Recognition of a sulfate transporter ATPase by a helical minibinder

A phenylalanine, projecting from a strand between other aromatic rings and a polar stretch of loop, marks the site studied here on the ATP-binding subunit of a sulfate ABC transporter.

The target sequence was: MSILIENVSKKFGKQIALSKINLEIPTGNLVALLGPSGSGKSTLLRMLAGFETPESGRIWLFGKNATFFPIQQRQIGFVFQDYALFPKMTIFENIGFGLKIQKKAVDAQVHELLQLTQLENLSNFYPHQLSGGQKQRVAFARALAVEPKILLLDEPFGALDVKVRKNLRIWLRNLHEKIPVTSILITHDIREAMEIADEIVLFQNGYVEQVGCPQEIYEHPATVFVQNFIGHSVVPSNTSDKQISFLPYGRK

The starting minibinder, of 66 residues, was: NEEEERSEETLLIVLLYAAFFAETDDPKDKQIILDHIMDIVEEGQPKGPAKEAAEYIIEELKKKRN

A model of the two together, with the target as the first chain:
């Protein structure tokens, strides 16, 4: 088990941000945290990163109580909606920067990642010469370069147009199958969660509403909130572009 | 709440690069990271508490870049 969130609660003044959260994330799984704005996803992300501490409960990373570890000890890579690439560095330099800071060998690892992320012909380019989808692939390669044990993906597709987002979702799923780093995807988009995740965790108002694989969430919504959040697109229909056509078939 | 979420994302990115700043010994690399943090804040345009926190972090790092 790569990540165990054990009975975690957090309040800011009187406002409940998280209430008795219990989650298990198996090694190598990609888990989507789904929910509306203010549901607690960002608070949990900051706690996993070490920038927030729970008022109660514990966070375990790879069997170690990491509740109070600084981010430097957590071995986490990040991908954000804002790419946050160094504009005056080449793609090669962007991907290798973390290795350089750690005083590790750069060249072989970066070349391998350029191939794995399909960026090999762009190594000497600068961020402004890339498309949004290419910049996002660089952000993924950069996050992977330091060989993290955990990837945190915070709305990684949100700045991109619909067609580019779909292509990147397919690309990310394929990359994860080749490099199965334990990953948490934070998104408000049900289609992203259904297409990419091994499991979905639905949040509302600081509580976990449901946990399940995409098919289970689609076929067996546990509450009215979950049913409404998925929308009518869980109903089989050929007439709506909200149709979840990518859900795996096969009932349990 | 979308503006607040973008402001919180900006602050999170600033905090992560501040952690890189703390891990590097080379003053040139410290300055590169600090310049990047300042660019992130300028582009992200955080509001409210996130803005205040990001500005505080930048000022602290300016004191520590050597």

That phenylalanine, target F80, lay against the binder's first helix, while the second helix reached target F86, F97 and I101. Each design was compared with the template, the best design up to that point. All structures were computed, as was every verdict on whether a change helped, hurt or preserved binding; nothing was measured.

The first design, A22G, removed a methyl group in the first helix that only grazed target Q72. It was predicted to bind better and became the template. The glycine made no lasting contact, and binder D25 lost its salt bridge to target K103, so the contacts did not explain the gain.

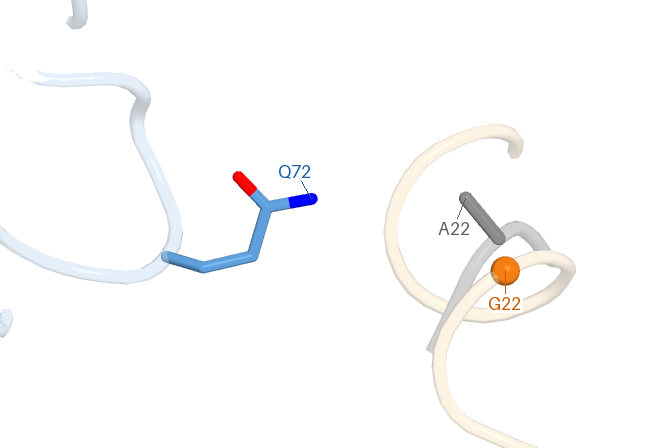
A22G near target Q72, with the old side chain in gray, the new one in orange and target residues in blue. Here and below, any dashes link polar atoms that lie close in one sampled model; the text goes by what most predictions agree on, which may be fewer bonds.

E9F replaced a glutamate that rested on target F80 and hydrogen-bonded to the backbone of Q81 and D82, close to the like-charged D154. The design underperformed in silico. The ring gave up those bonds and lay against target Q81, D154 and E155, where a large nonpolar group probably deprived the carboxylates of water without compensation.

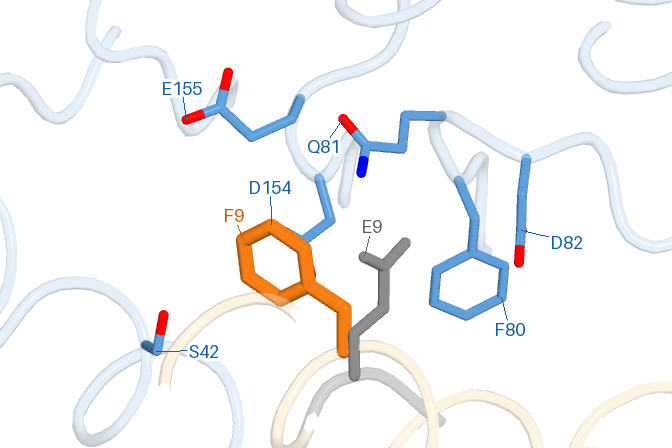
E9F among target F80, Q81, D82, D154 and E155.

E5K reversed the charge of a residue that touched target S37, bonded to the backbone of G38 and sat near E155. Predicted binding was essentially unchanged. The lysine exchanged the loop contacts for a salt bridge with target E155, and neither arrangement seemed to offer an advantage.

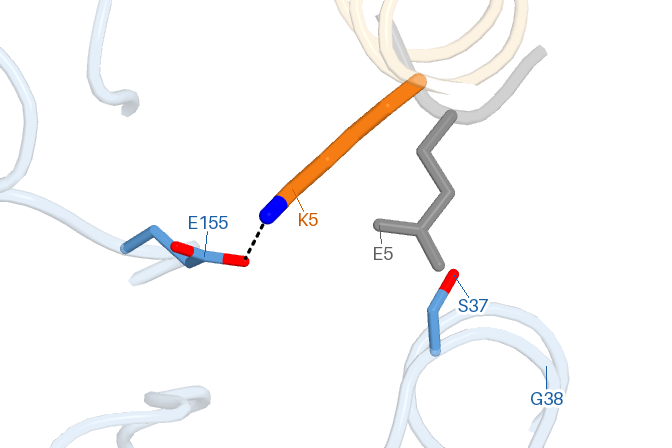
E5K with target S37, G38 and E155.

E23I altered a glutamate that leaned on target Q72 at the end of the first helix. The result was a predicted loss. The isoleucine met target I101 and Q102 instead, and binder D25 regained its salt bridge. This position may be exposed enough to prefer a well-hydrated side chain.

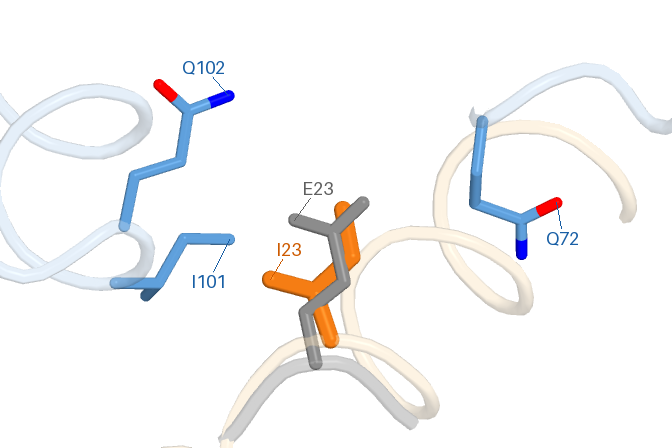
E23I with target Q72, I101 and Q102.

Y17F took the hydroxyl from a tyrosine that lay against target F86 and hydrogen-bonded to R142 and the backbone of A84. It gave a large predicted gain and was carried forward. The ring stayed on target F86 and now made van der Waals contact with A84. A polar group must shed water to enter an interface, and the hydroxyl's bonds may not have repaid that cost, or may have held the ring in an awkward position.

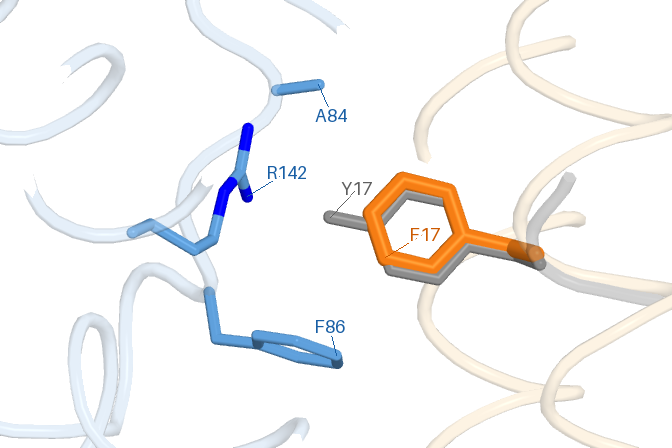
Y17F with target A84, F86 and R142.

A19I enlarged a first-helix residue that scarcely reached target I71 and Q72. The design drew level with the template in silico. The isoleucine engaged both, and binder F20 reached target G98, but binder E8 and E23 lost their respective contacts with target R46 and Q72. These effects may have cancelled.

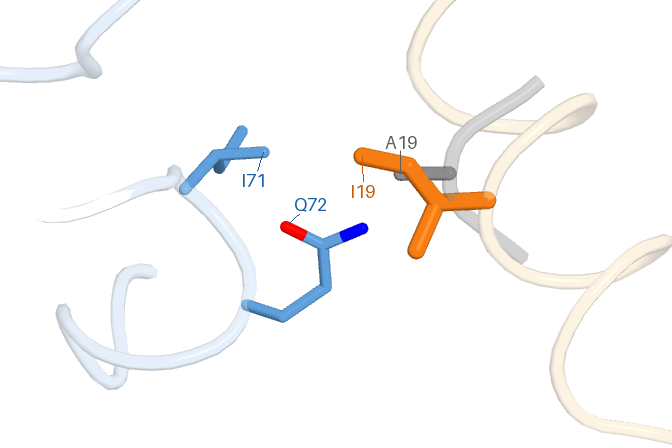
A19I beside target I71 and Q72.

D29F/I33Q changed the second helix, where D29 formed a salt bridge with target K100 and touched I101, and I33 rested on target F97. The pair was predicted to destabilize the complex severely, and no reliable bound arrangement emerged. Losing a charge pair and making a hydrophobic contact polar could each have been costly, but their effects could not be separated.

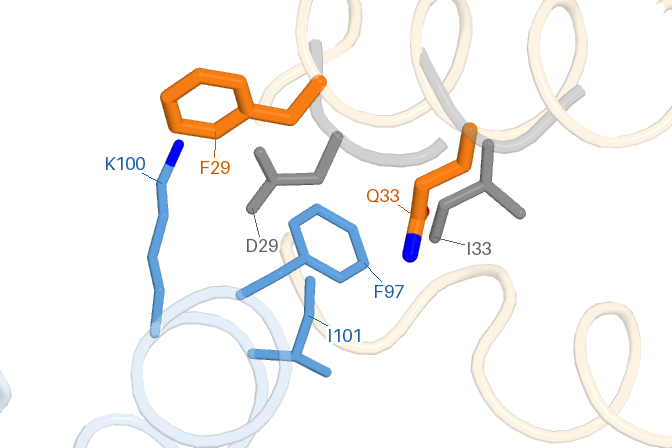
D29F/I33Q laid onto the template's pose, with target F97, K100 and I101.

E9D shortened the glutamate that contacted target F80 and the backbone of Q81 and D82. The change was predicted to be neutral. The aspartate lost those contacts while remaining near target D154, and binder I13 parted from target D82. The glutamate's bonds thus appeared dispensable, suggesting that E9F had suffered mainly from the ring it introduced.

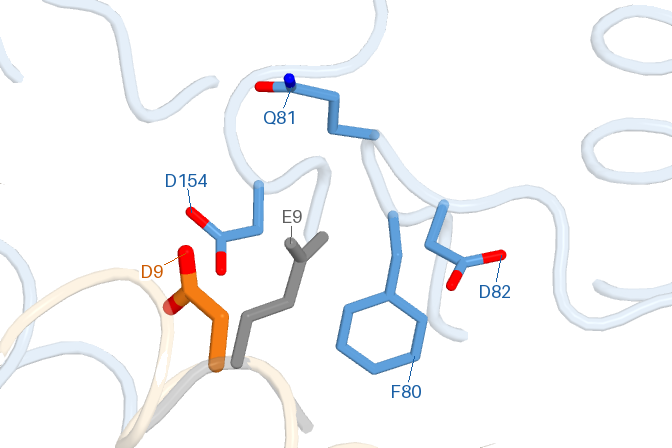
E9D with target F80, Q81, D82 and D154.

L15Q put an amide in place of a first-helix leucine lying on target F51. It was predicted to stabilize the complex and entered the template. The glutamine kept that contact and added a hydrogen bond to target R46. A flexible chain with a polar tip plausibly suited this border between aromatic and charged surface.

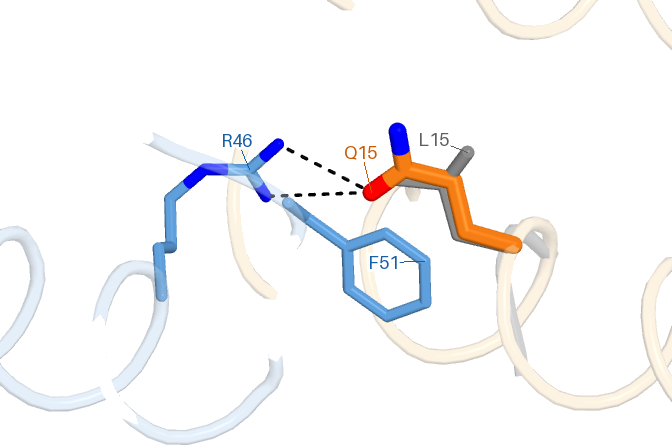
L15Q with target R46 and F51.

R6K exchanged basic residues early in the first helix, where the arginine brushed target Q81. Predicted binding held steady. The lysine found no regular partner, suggesting that the original contact mattered little. Elsewhere, binder L16 drew away from target F51 and I71, and binder E9 recovered a backbone bond to target D82.

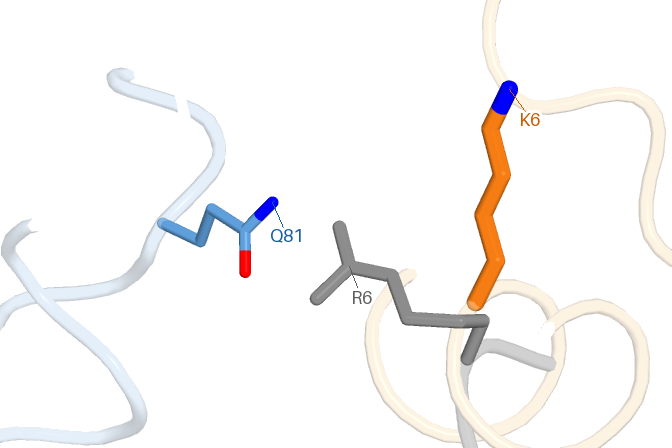
R6K near target Q81.

E5A trimmed the glutamate, which in this template hydrogen-bonded to target S37 and the backbone of G38. There was neither a predicted gain nor a loss. The alanine had no persistent contact, so those bonds were probably worth little more than the bonds to water that could replace them.

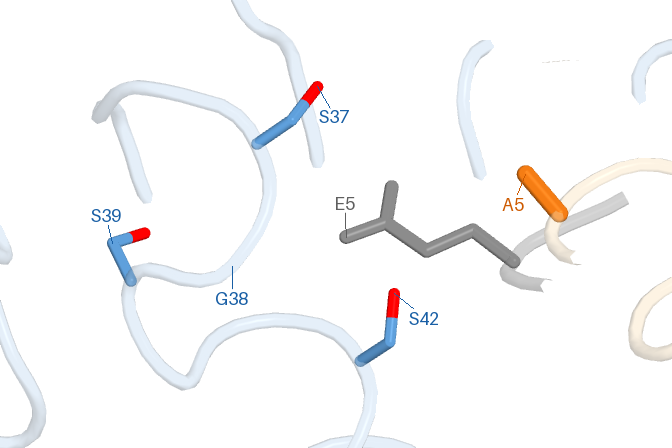
E5A with target S37, G38, S39 and S42.

Q15Y/E23W introduced aromatic rings where Q15 engaged target R46 and F51, and E23 skimmed target Q72, I101 and Q102. The design was predicted to bind far worse. The tyrosine kept target F51 but not the bond to R46, the tryptophan pressed against the residues E23 had skimmed, and binder L16 and F20 lost some packing. A penalty for hydrophobic bulk at position 23 would agree with E23I, although neither change was tested alone.

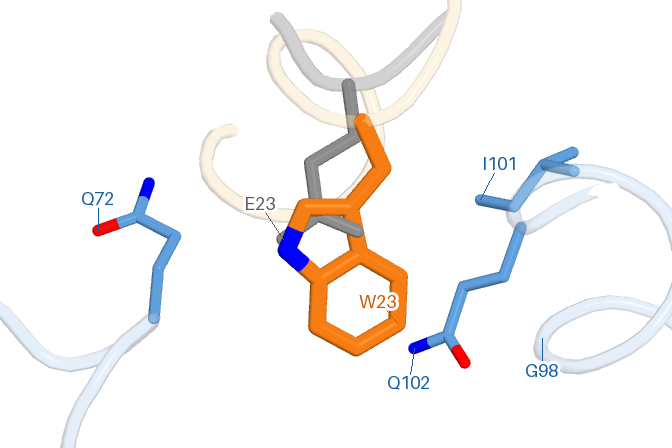
E23W, from Q15Y/E23W, with target Q72, G98, I101 and Q102.

Q15R changed only the glutamine that bonded to target R46 and lay on F51. It matched the template in silico. The arginine retained target F51 without bonding to R46, and binder L16 and F20 lost the same contacts as in the preceding design. Glutamine's advantage over leucine may therefore have owed more to polarity than to one particular hydrogen bond.

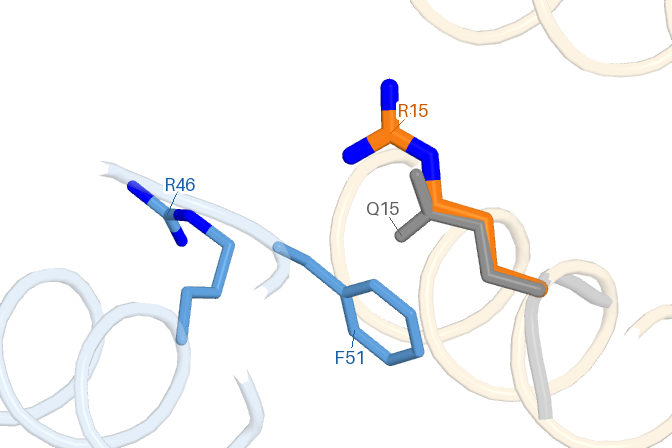
Q15R with target R46 and F51.

E52K reversed a charge in the third helix, at a position with no sustained target contact. The predicted stability of the complex stayed about the same. The lysine also remained out of reach, which probably accounted for the indifference.

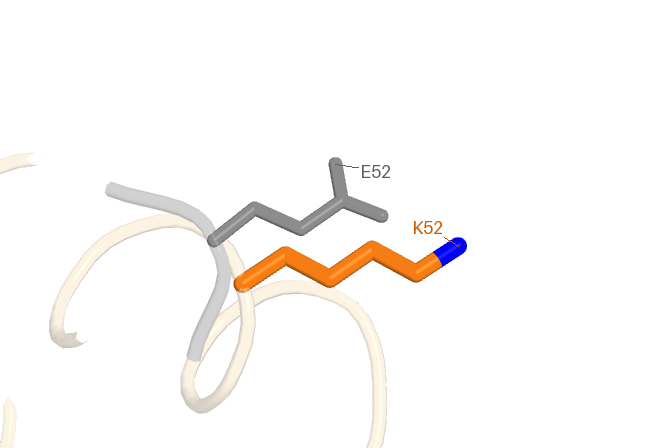
E52K, with no target residue close enough to be drawn.

R6K/I13E altered the arginine at the fringe of target Q81 together with an isoleucine seated on target F80. The pair performed on a par with the template in silico. The lysine again went unpartnered, while the glutamate still touched target F80 despite approaching the like-charged D82. Since R6K alone was neutral, I13E also seemed tolerated, perhaps because its methylene groups supplied enough packing.

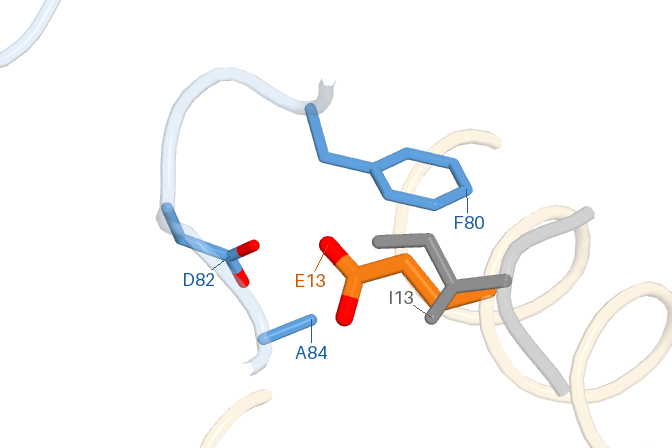
I13E, from R6K/I13E, with target F80, A84 and D82.

R6L removed the charge of the same arginine, loosely adjacent to target Q81. Modelled binding was preserved. The leucine touched that glutamine just as lightly, consistent with a peripheral position of little chemical preference.

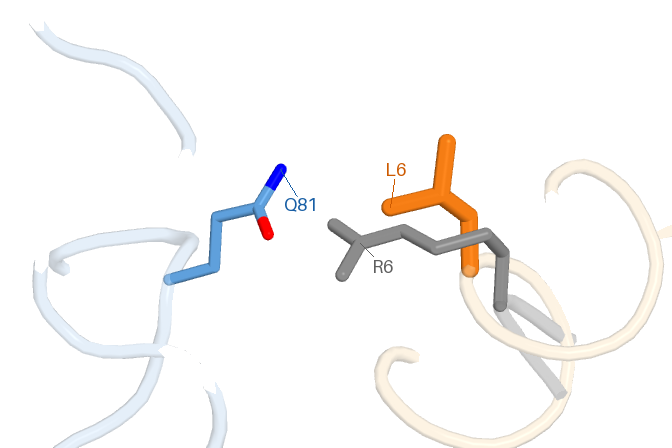
R6L near target Q81.

E9R/L16F changed the glutamate that contacted target F80 and Q81 near D154, along with a leucine set among target F51, I71, F78 and F80. The design outperformed the template in silico, and both changes were kept. The arginine lay against target Q81, the phenylalanine retained the leucine's partners, and binder L12 gained target F78, while binder F20 left target G98. Relief of repulsion near target D154 and fuller filling of the aromatic pocket were both plausible causes, but neither was isolated.

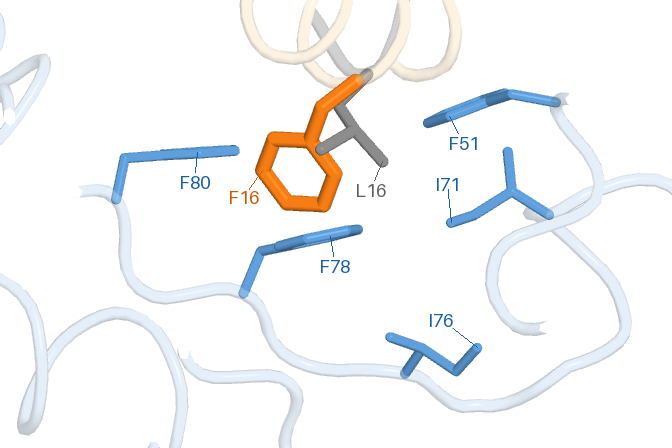
L16F, from E9R/L16F, among target F51, I71, I76, F78 and F80.

This design, E9R/L15Q/L16F/Y17F/A22G relative to the start, was the best overall. It had a confidently modelled interface and was predicted to bind far better than the starting minibinder.

Its sequence was: NEEEERSERTLLIVQFFAAFFGETDDPKDKQIILDHIMDIVEEGQPKGPAKEAAEYIIEELKKKRN

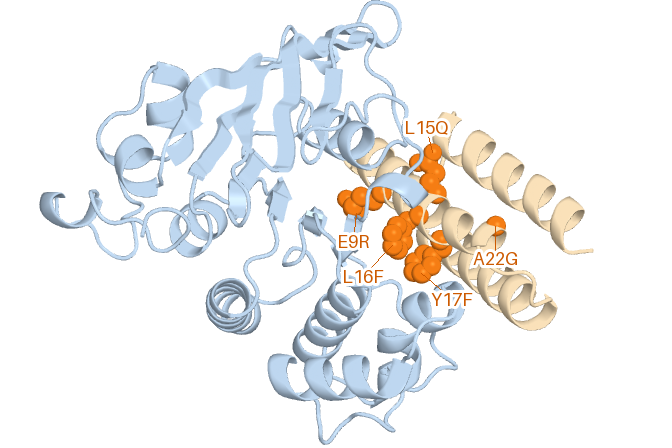
The whole final complex, with the target in pale blue, the binder in pale orange and side chains that differ from the start as orange spheres.

The predictions favored a binder that met the target's aromatic surface with a hydrophobic helical face. Binder L12 and F16 covered target F51, F78 and F80, and binder F20 met target F97 and I101. The clearest preference was for phenylalanine over tyrosine at position 17, against target A84 and F86. On the second helix, I32 and H36 also gathered around target F86, and the acidic D29 and nonpolar I33 were best retained as a pair, facing target K100 and F97.

Around this core, the predictions favored a flexible polar residue at binder position 15, glycine over alanine at 22 and glutamate at 23. Position 9 accepted either acid, or arginine in company with F16, while positions 5, 6, 13, 19 and 52 tolerated the changes tried. The features to avoid were a nonpolar ring at position 9, beside the target's carboxylates, and hydrophobic bulk at position 23, whether alone or combined with an aromatic residue at 15.